# Fitting a minibinder to a strand and helix of RsxG

An exposed strand beside a helix poses a mixed chemical problem: backbone groups, nonpolar patches and charged side chains lie close together, and a binder has to compensate for the water it displaces from each. Here that surface belongs to RsxG, an electron transport complex subunit from a Synergistales bacterium.

Target sequence: MGYNLTVTPKGYGGLIEMVVGIDDEGKLIDIKILSHTETPGLGAKAADPAFSDQFEKKNVDRIVITKSAPTEENEVQAISGATITSSAVADGVNTALEYWSKNLKGEGNK

Starting minibinder, 67 residues: QRDRYIFILALYLKGGEPPFSASASSKEAARRYRRRMRRYLRRRGYRSILDFAEKTGYQLINVRYFR

A model of the two together, with the target as the first chain:
């Protein structure tokens, strides 16, 4: 049980529309990219499982993008050559996590 | 007793307070709030909700609860 939050962070090419799944305890379940105008072969890889799966099953307050291999649970490795797109996706997730914490926490227990 | 359906539409800026937020128990109520938001923003010179979001850094958030 939880929430699907559709968010619209600004990427390199334009707004990225994405869904962020957050359970009733605030755990990040997953993400799904719905639409974007990011560059094919670069930022468009945000929709690929190799990038998007990194967000699954995270118990974190905030995601940080890293260029190196992740060493902490809150780290997600950027798409090579597409740090702006990667950071935008992380911004979408972080906006959803903050919105949940401030506005939705405790509402799903009823 | 029954699944709760929440449909929330908000313009949100991280670390801030939303200038618009509405909670609706029906798609029709949600469409009505969306229309009011569009009119408000058009009076301020924005072509659409997404135009406002892109120009200001606010994000449009649509929330659905699931069981």

Nothing here is measured; all structures and outcomes are computed predictions. Each candidate is made from the best design so far, called the reference, and compared with it.

## The face against the target helix

Would swapping the reference for the A10R candidate improve our hit? No, the prediction is a setback. Ala10, on the binder's first strand, rests against target Tyr99, and with arginine there the model finds no reliable pose. A long, charged side chain probably fits poorly where a methyl group meets an aromatic ring.

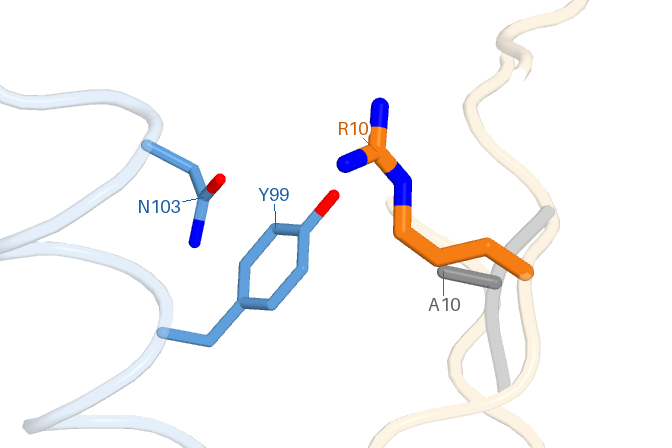
A10R beside target Tyr99 and Asn103, with the old side chain in gray, the new one in orange and target residues in blue. Only one of the repeated predictions is pictured each time, with dashes for its possible hydrogen bonds; the description keeps to bonds found in a majority of the models.

How does Y12D+I61Q affect this binder? It probably underperforms the reference by a wide margin. Binder Tyr12 lies against target Thr95, Glu98 and Tyr99 and hydrogen-bonds to Glu98, while binder Ile61 touches target Val7 and Tyr99. The candidate cannot be placed with confidence. Both edits trade nonpolar surface for polar groups, but their effects cannot be separated here.

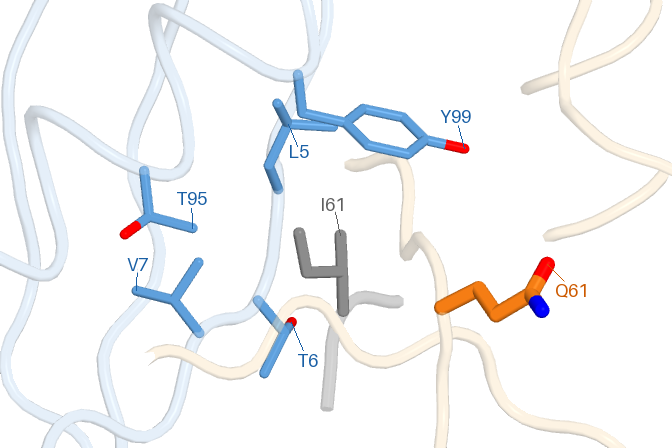
I61Q with target Leu5, Thr6, Val7, Thr95 and Tyr99.

Is K14R+N62A predicted to bind better or worse than the reference? Better; modelled binding improves, and both edits carry forward. Like the lysine before it, binder Arg14 forms a salt bridge from its loop to target Asp91 and lies along Asn94, Thr95 and Glu98. Binder Ala62 keeps the backbone hydrogen bond to target Thr6, which needs no asparagine side chain. These unchanged contacts do not explain the gain, and neither edit can take the credit alone.

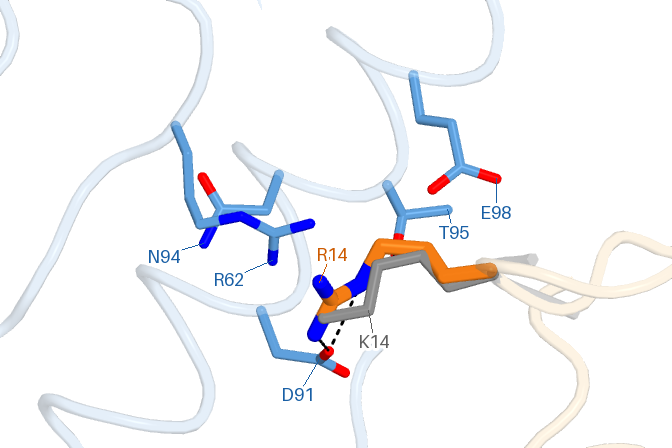
K14R with target Arg62, Asp91, Asn94, Thr95 and Glu98.

## The paired strands

Would L60H give us a better hit than the reference? No, it is a computed step backward. This position on the binder's third strand hydrogen-bonds to target Thr8 through its backbone, with either side chain. Elsewhere, binder Glu54 loses touch with target Leu15, and binder Arg67 with target Met1. Leucine may help hold the binder's own shape in a way that the more polar histidine does not.

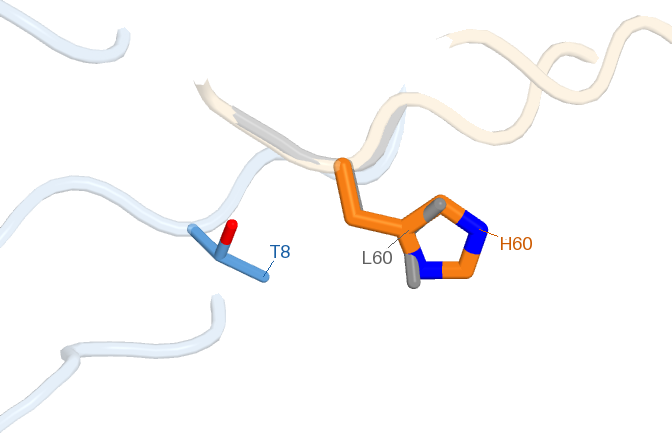
L60H beside target Thr8.

How does I61G compare with the reference? It probably performs far worse. In the reference, binder Ile61 reaches from the third strand to target Leu5, Val7 and Tyr99, spanning strand and helix. With glycine, no dependable pose emerges. Removing the side chain likely empties a nonpolar space, and glycine's flexibility may also loosen the strand.

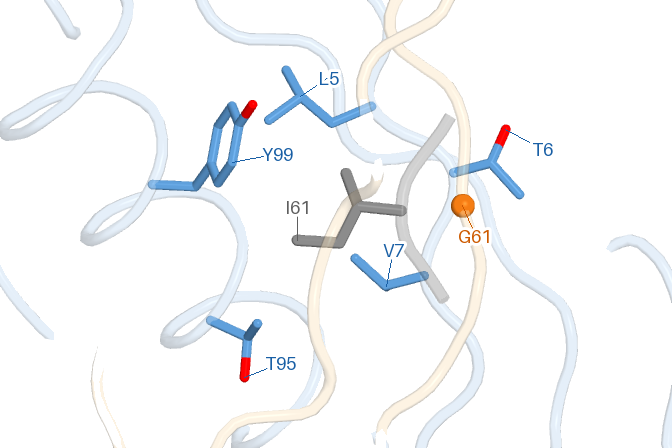
I61G among target Leu5, Thr6, Val7, Thr95 and Tyr99.

If we order F66S, should we expect better or worse binding than the reference? Worse; predicted binding drops. Binder Phe66 covers target Gly2, Tyr3 and Asn4 and pairs with the backbone of Gly2. Serine keeps only the backbone bond, and binder Tyr65 and Arg67 both lose contact with target Met1. A small polar side chain seems to offer too little surface at this end of the strand.

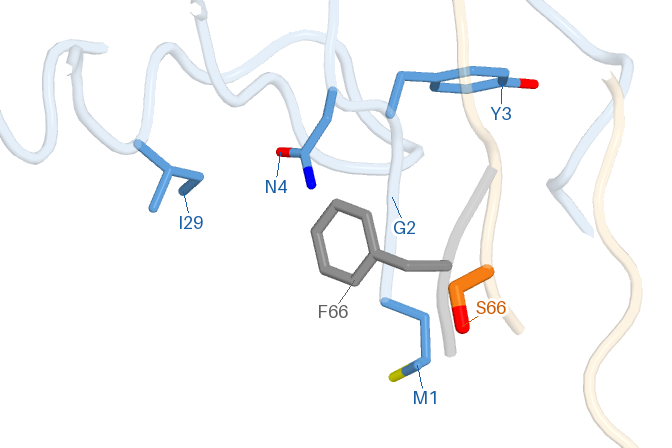
F66S near target Met1, Gly2, Tyr3, Asn4 and Ile29.

## The middle of the helix and its surroundings

Would replacing the reference with Y12E be an improvement? No, the model points to a large setback. Binder Tyr12 spreads its ring over target Thr95, Glu98 and Tyr99 and hydrogen-bonds to Glu98, whereas the glutamate candidate has no trustworthy placement. This single edit shows that the position matters in its own right. Plausibly, it both removes the ring's packing and brings a negative charge up to target Glu98.

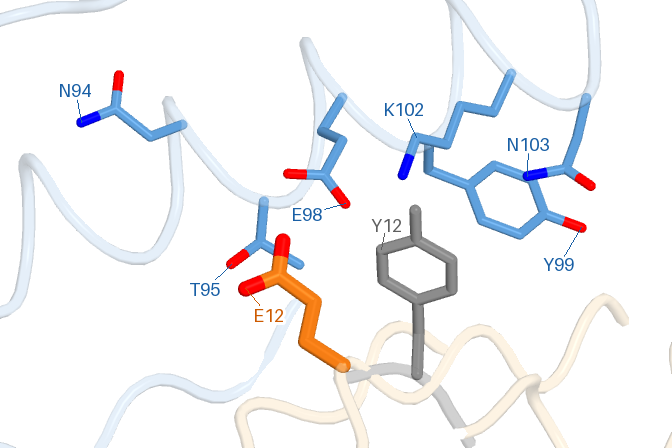
Y12E laid onto the earlier design's pose, with target Thr95, Glu98, Tyr99 and their neighbours.

What does Y12I+Q59N do to the design? It probably falls far short of the reference. Alongside the helix contacts of binder Tyr12, the reference uses Gln59 to touch target Thr8, Pro9 and Thr95 and to hydrogen-bond with Asp91, Thr95 and the Thr8 backbone. The candidate's pose is uncertain. Isoleucine lacks tyrosine's hydroxyl, and asparagine may be too short for glutamine's network, so either edit or both could be responsible.

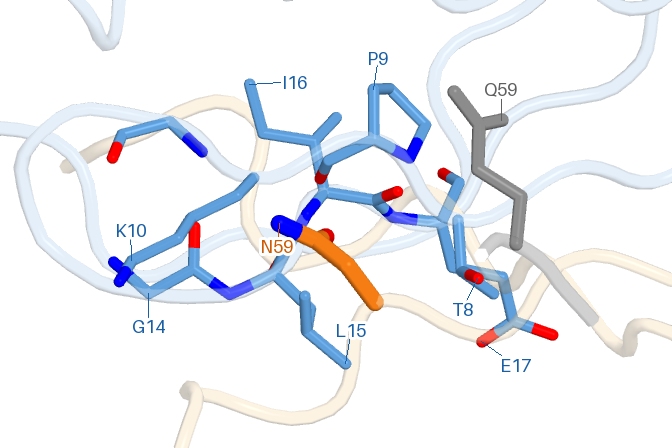
Q59N laid onto the earlier design's pose, with target residues including Thr8, Pro9, Lys10 and Leu15.

Is Y12L+R64S expected to bind more or less tightly than the reference? Less; computed binding drops sharply. Binder Leu12 makes none of tyrosine's steady contacts with the helix, while Ser64 keeps the backbone pairing with target Asn4. The pose shifts: binder Tyr58 and Gln59 gain backbone hydrogen bonds to target Thr8, and binder Leu60 meets target Leu5, but binder Arg14 leaves target Asp91, Asn94 and Thr95. The new contacts apparently cannot make up for those lost along the helix, though neither edit is tested alone.

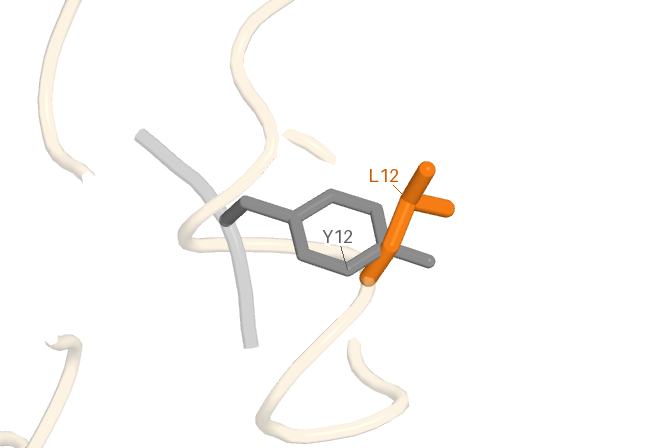
Y12L with the old binder laid onto the new pose and no target residue close enough to draw.

Would trading the reference for P19L improve our hit? Yes, it is a predicted improvement, and the edit is kept. Neither proline nor leucine at this position on the binder's second strand touches the target steadily, but neighbouring Pro18 now settles against target Tyr99. The benefit may be indirect: replacing one of two consecutive prolines could free the backbone to bring the other into place.

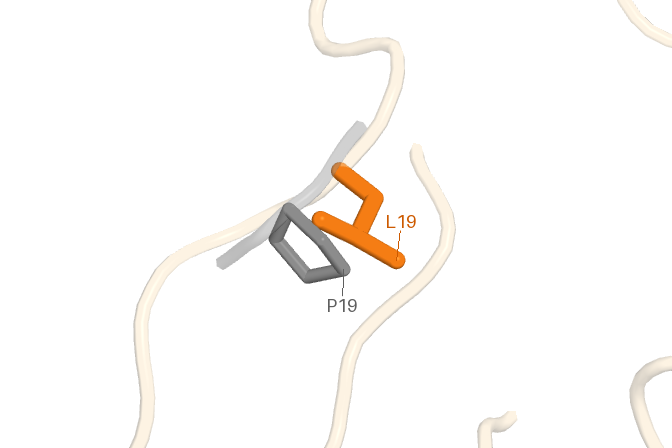
P19L, with no target residue near enough to show.

How does Y12M+L60N measure up against the reference? It probably does much worse. Binder Met12 still touches target Thr95, Glu98 and Tyr99 but lacks the hydrogen bond to Glu98, and binder Asn60 retains the backbone bond to target Thr8. Binder Arg14 also stops packing against target Glu98, binder Gln59 loses its bond to the Thr8 backbone, and binder Ile61 parts from target Val7. Packing alone may be insufficient at position 12, although a polar residue at position 60 could also unsettle the fit.

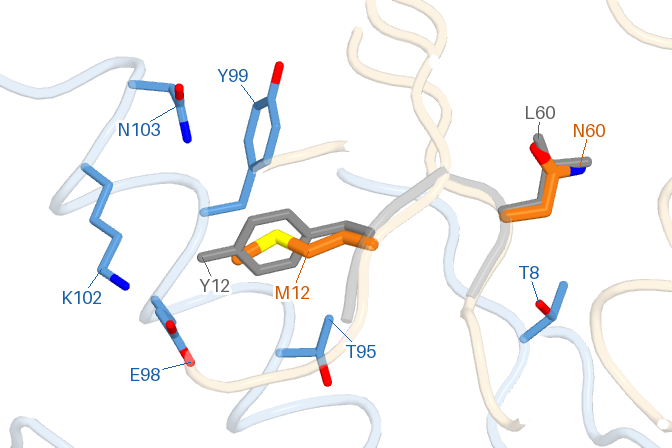
Y12M+L60N with target Thr8, Thr95, Glu98, Tyr99, Lys102 and Asn103.

## The strand's end and the surface beyond

Should we expect F66M+R67I to bind better or worse than the reference? Neither; predicted binding is about the same, so the reference stays. Binder Phe66 contacts target Met1 through Asn4, whereas methionine keeps just the Asn4 packing and the backbone bond to Gly2. Binder Ile67 touches target Met1, as arginine does. At least in this pairing, the aromatic ring appears dispensable.

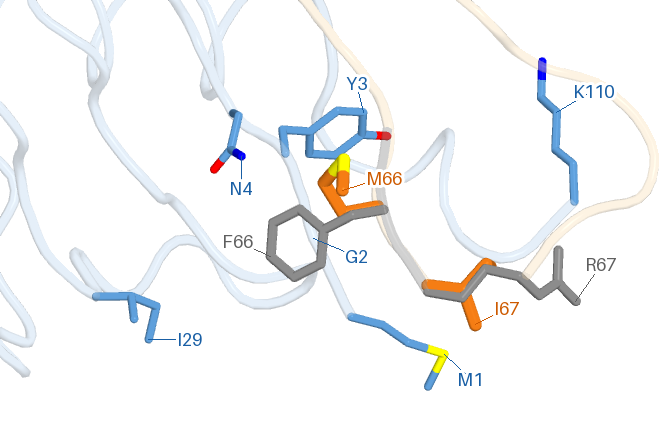
F66M+R67I near target Met1, Gly2, Tyr3, Asn4, Ile29 and Lys110.

Would switching to R36K move our hit forward? No, it is modelled as a lateral change and is not kept. This position on the binder's first helix has no lasting contact with the target as either arginine or lysine. Exchanging one positive side chain for another outside the interface plausibly changes little.

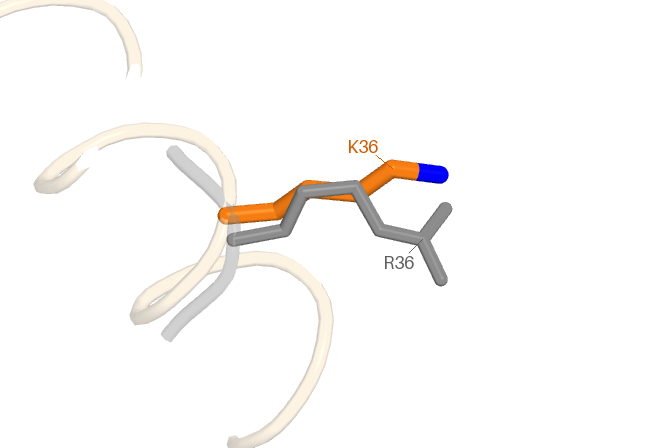
R36K, with no target residue within drawing distance.

## The acidic side of the helix

How does the design fare with Y12D+L60I? It probably trails the reference badly. Binder Asp12 gives up tyrosine's contacts with target Thr95, Glu98 and Tyr99, while Ile60 preserves the backbone bond to target Thr8. Binder Leu50 gains a contact with Thr8, but binder Arg14 loses its salt bridge to target Asp91 and its packing with Asn94 and Thr95. A short acid seems ill suited to this surface, in line with Y12E, though L60I may contribute.

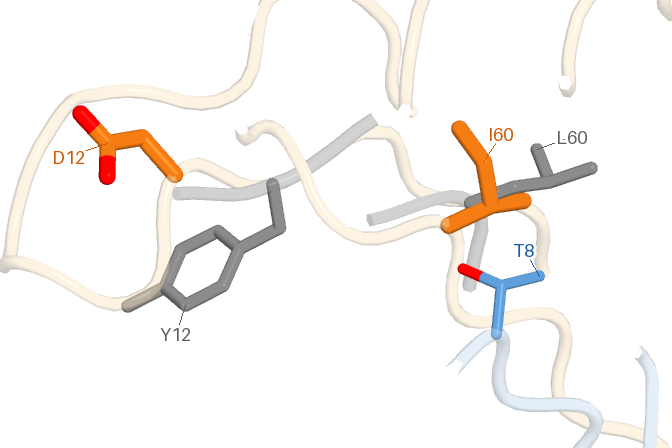
Y12D+L60I near target Thr8, with the old binder laid onto the new pose.

Does R14E raise or lower expected binding relative to the reference? It lowers it in the model. Binder Arg14 pairs with target Asp91 and lies along Asn94, Thr95 and Glu98. Glutamate instead forms a salt bridge with target Arg62 but sits near the negative Asp91 and Glu98, and binder Gln59 loses its hydrogen bond to Asp91. Repulsion and lost contacts likely outweigh the new ion pair.

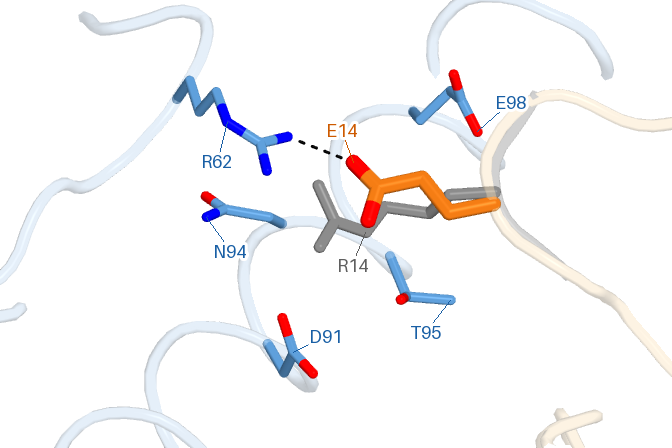
R14E among target Arg62, Asp91, Asn94, Thr95 and Glu98.

## The edges of the interface

Would exchanging the reference for S21Q+F66M improve our hit? Yes, the prediction improves, and both edits are adopted. Binder Ser21, on the second strand, only grazes target Tyr99, whereas the longer glutamine hydrogen-bonds to it. Binder Met66 merely brushes target Met1, Gly2 and Gly108, without phenylalanine's packing or the backbone bond to Gly2, and binder Arg14 now lies near the like charge of target Arg62. The new hydrogen bond is a plausible source of the gain, but no candidate isolates S21Q.

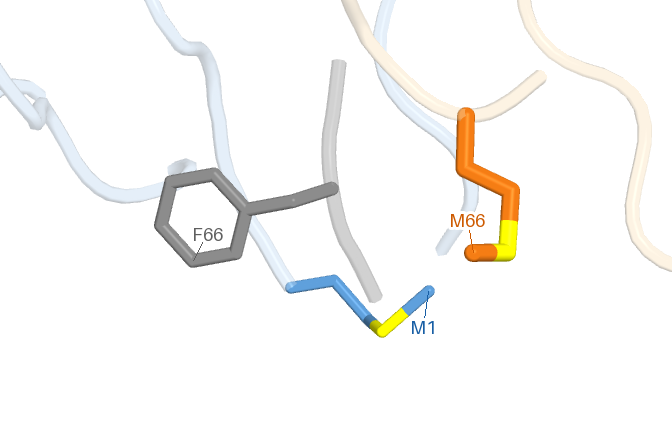
F66M beside target Met1, with the old binder laid onto the new pose.

## The whole interface

The best design overall carries K14R+P19L+S21Q+N62A+F66M. It is predicted to be far better than the starting design, and its interface is modelled with confidence.

Final sequence: QRDRYIFILALYLRGGEPLFQASASSKEAARRYRRRMRRYLRRRGYRSILDFAEKTGYQLIAVRYMR

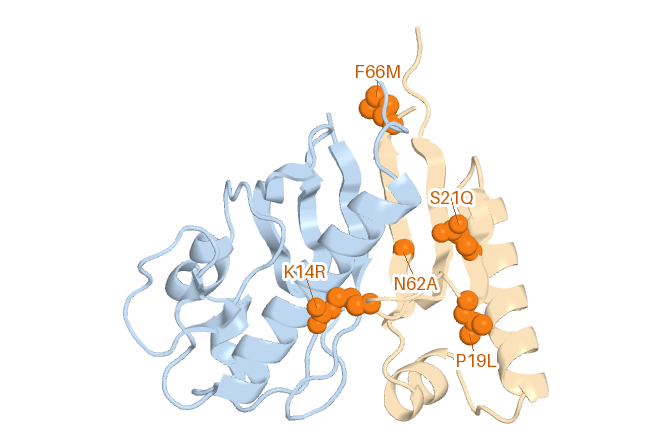
The final complex, with the target in pale blue, the binder in pale orange and side chains that differ from the start as orange spheres.

The predictions favor a binder that holds the target's strand and helix together. Along the strand, binder positions 60, 62 and 64 make backbone hydrogen bonds to target Thr8, Thr6 and Asn4. Alanine suffices at 62, while leucine fares better than histidine at 60. Between them, nonpolar Ile61 and Val63 pack against both the target strand and Tyr99, although Val63 is never varied. Binder Gln59 adds polar links to target Thr8, Asp91 and Thr95.

Against the helix, the predictions favor a small residue at binder position 10, tyrosine with its ring and hydroxyl at 12, and a long, positive side chain at 14 to meet target Asp91. Leucine at binder position 19 seems to help indirectly, and glutamine at 21 offers target Tyr99 a hydrogen bond. Binder position 66 accepts phenylalanine or, in the combinations tried, methionine.

The predictions argue against acids at binder positions 12 and 14, arginine at 10, loss of the nonpolar side chain at 61 and serine at 66. Every candidate that replaces Tyr12 fares far worse, so that is a residue to preserve.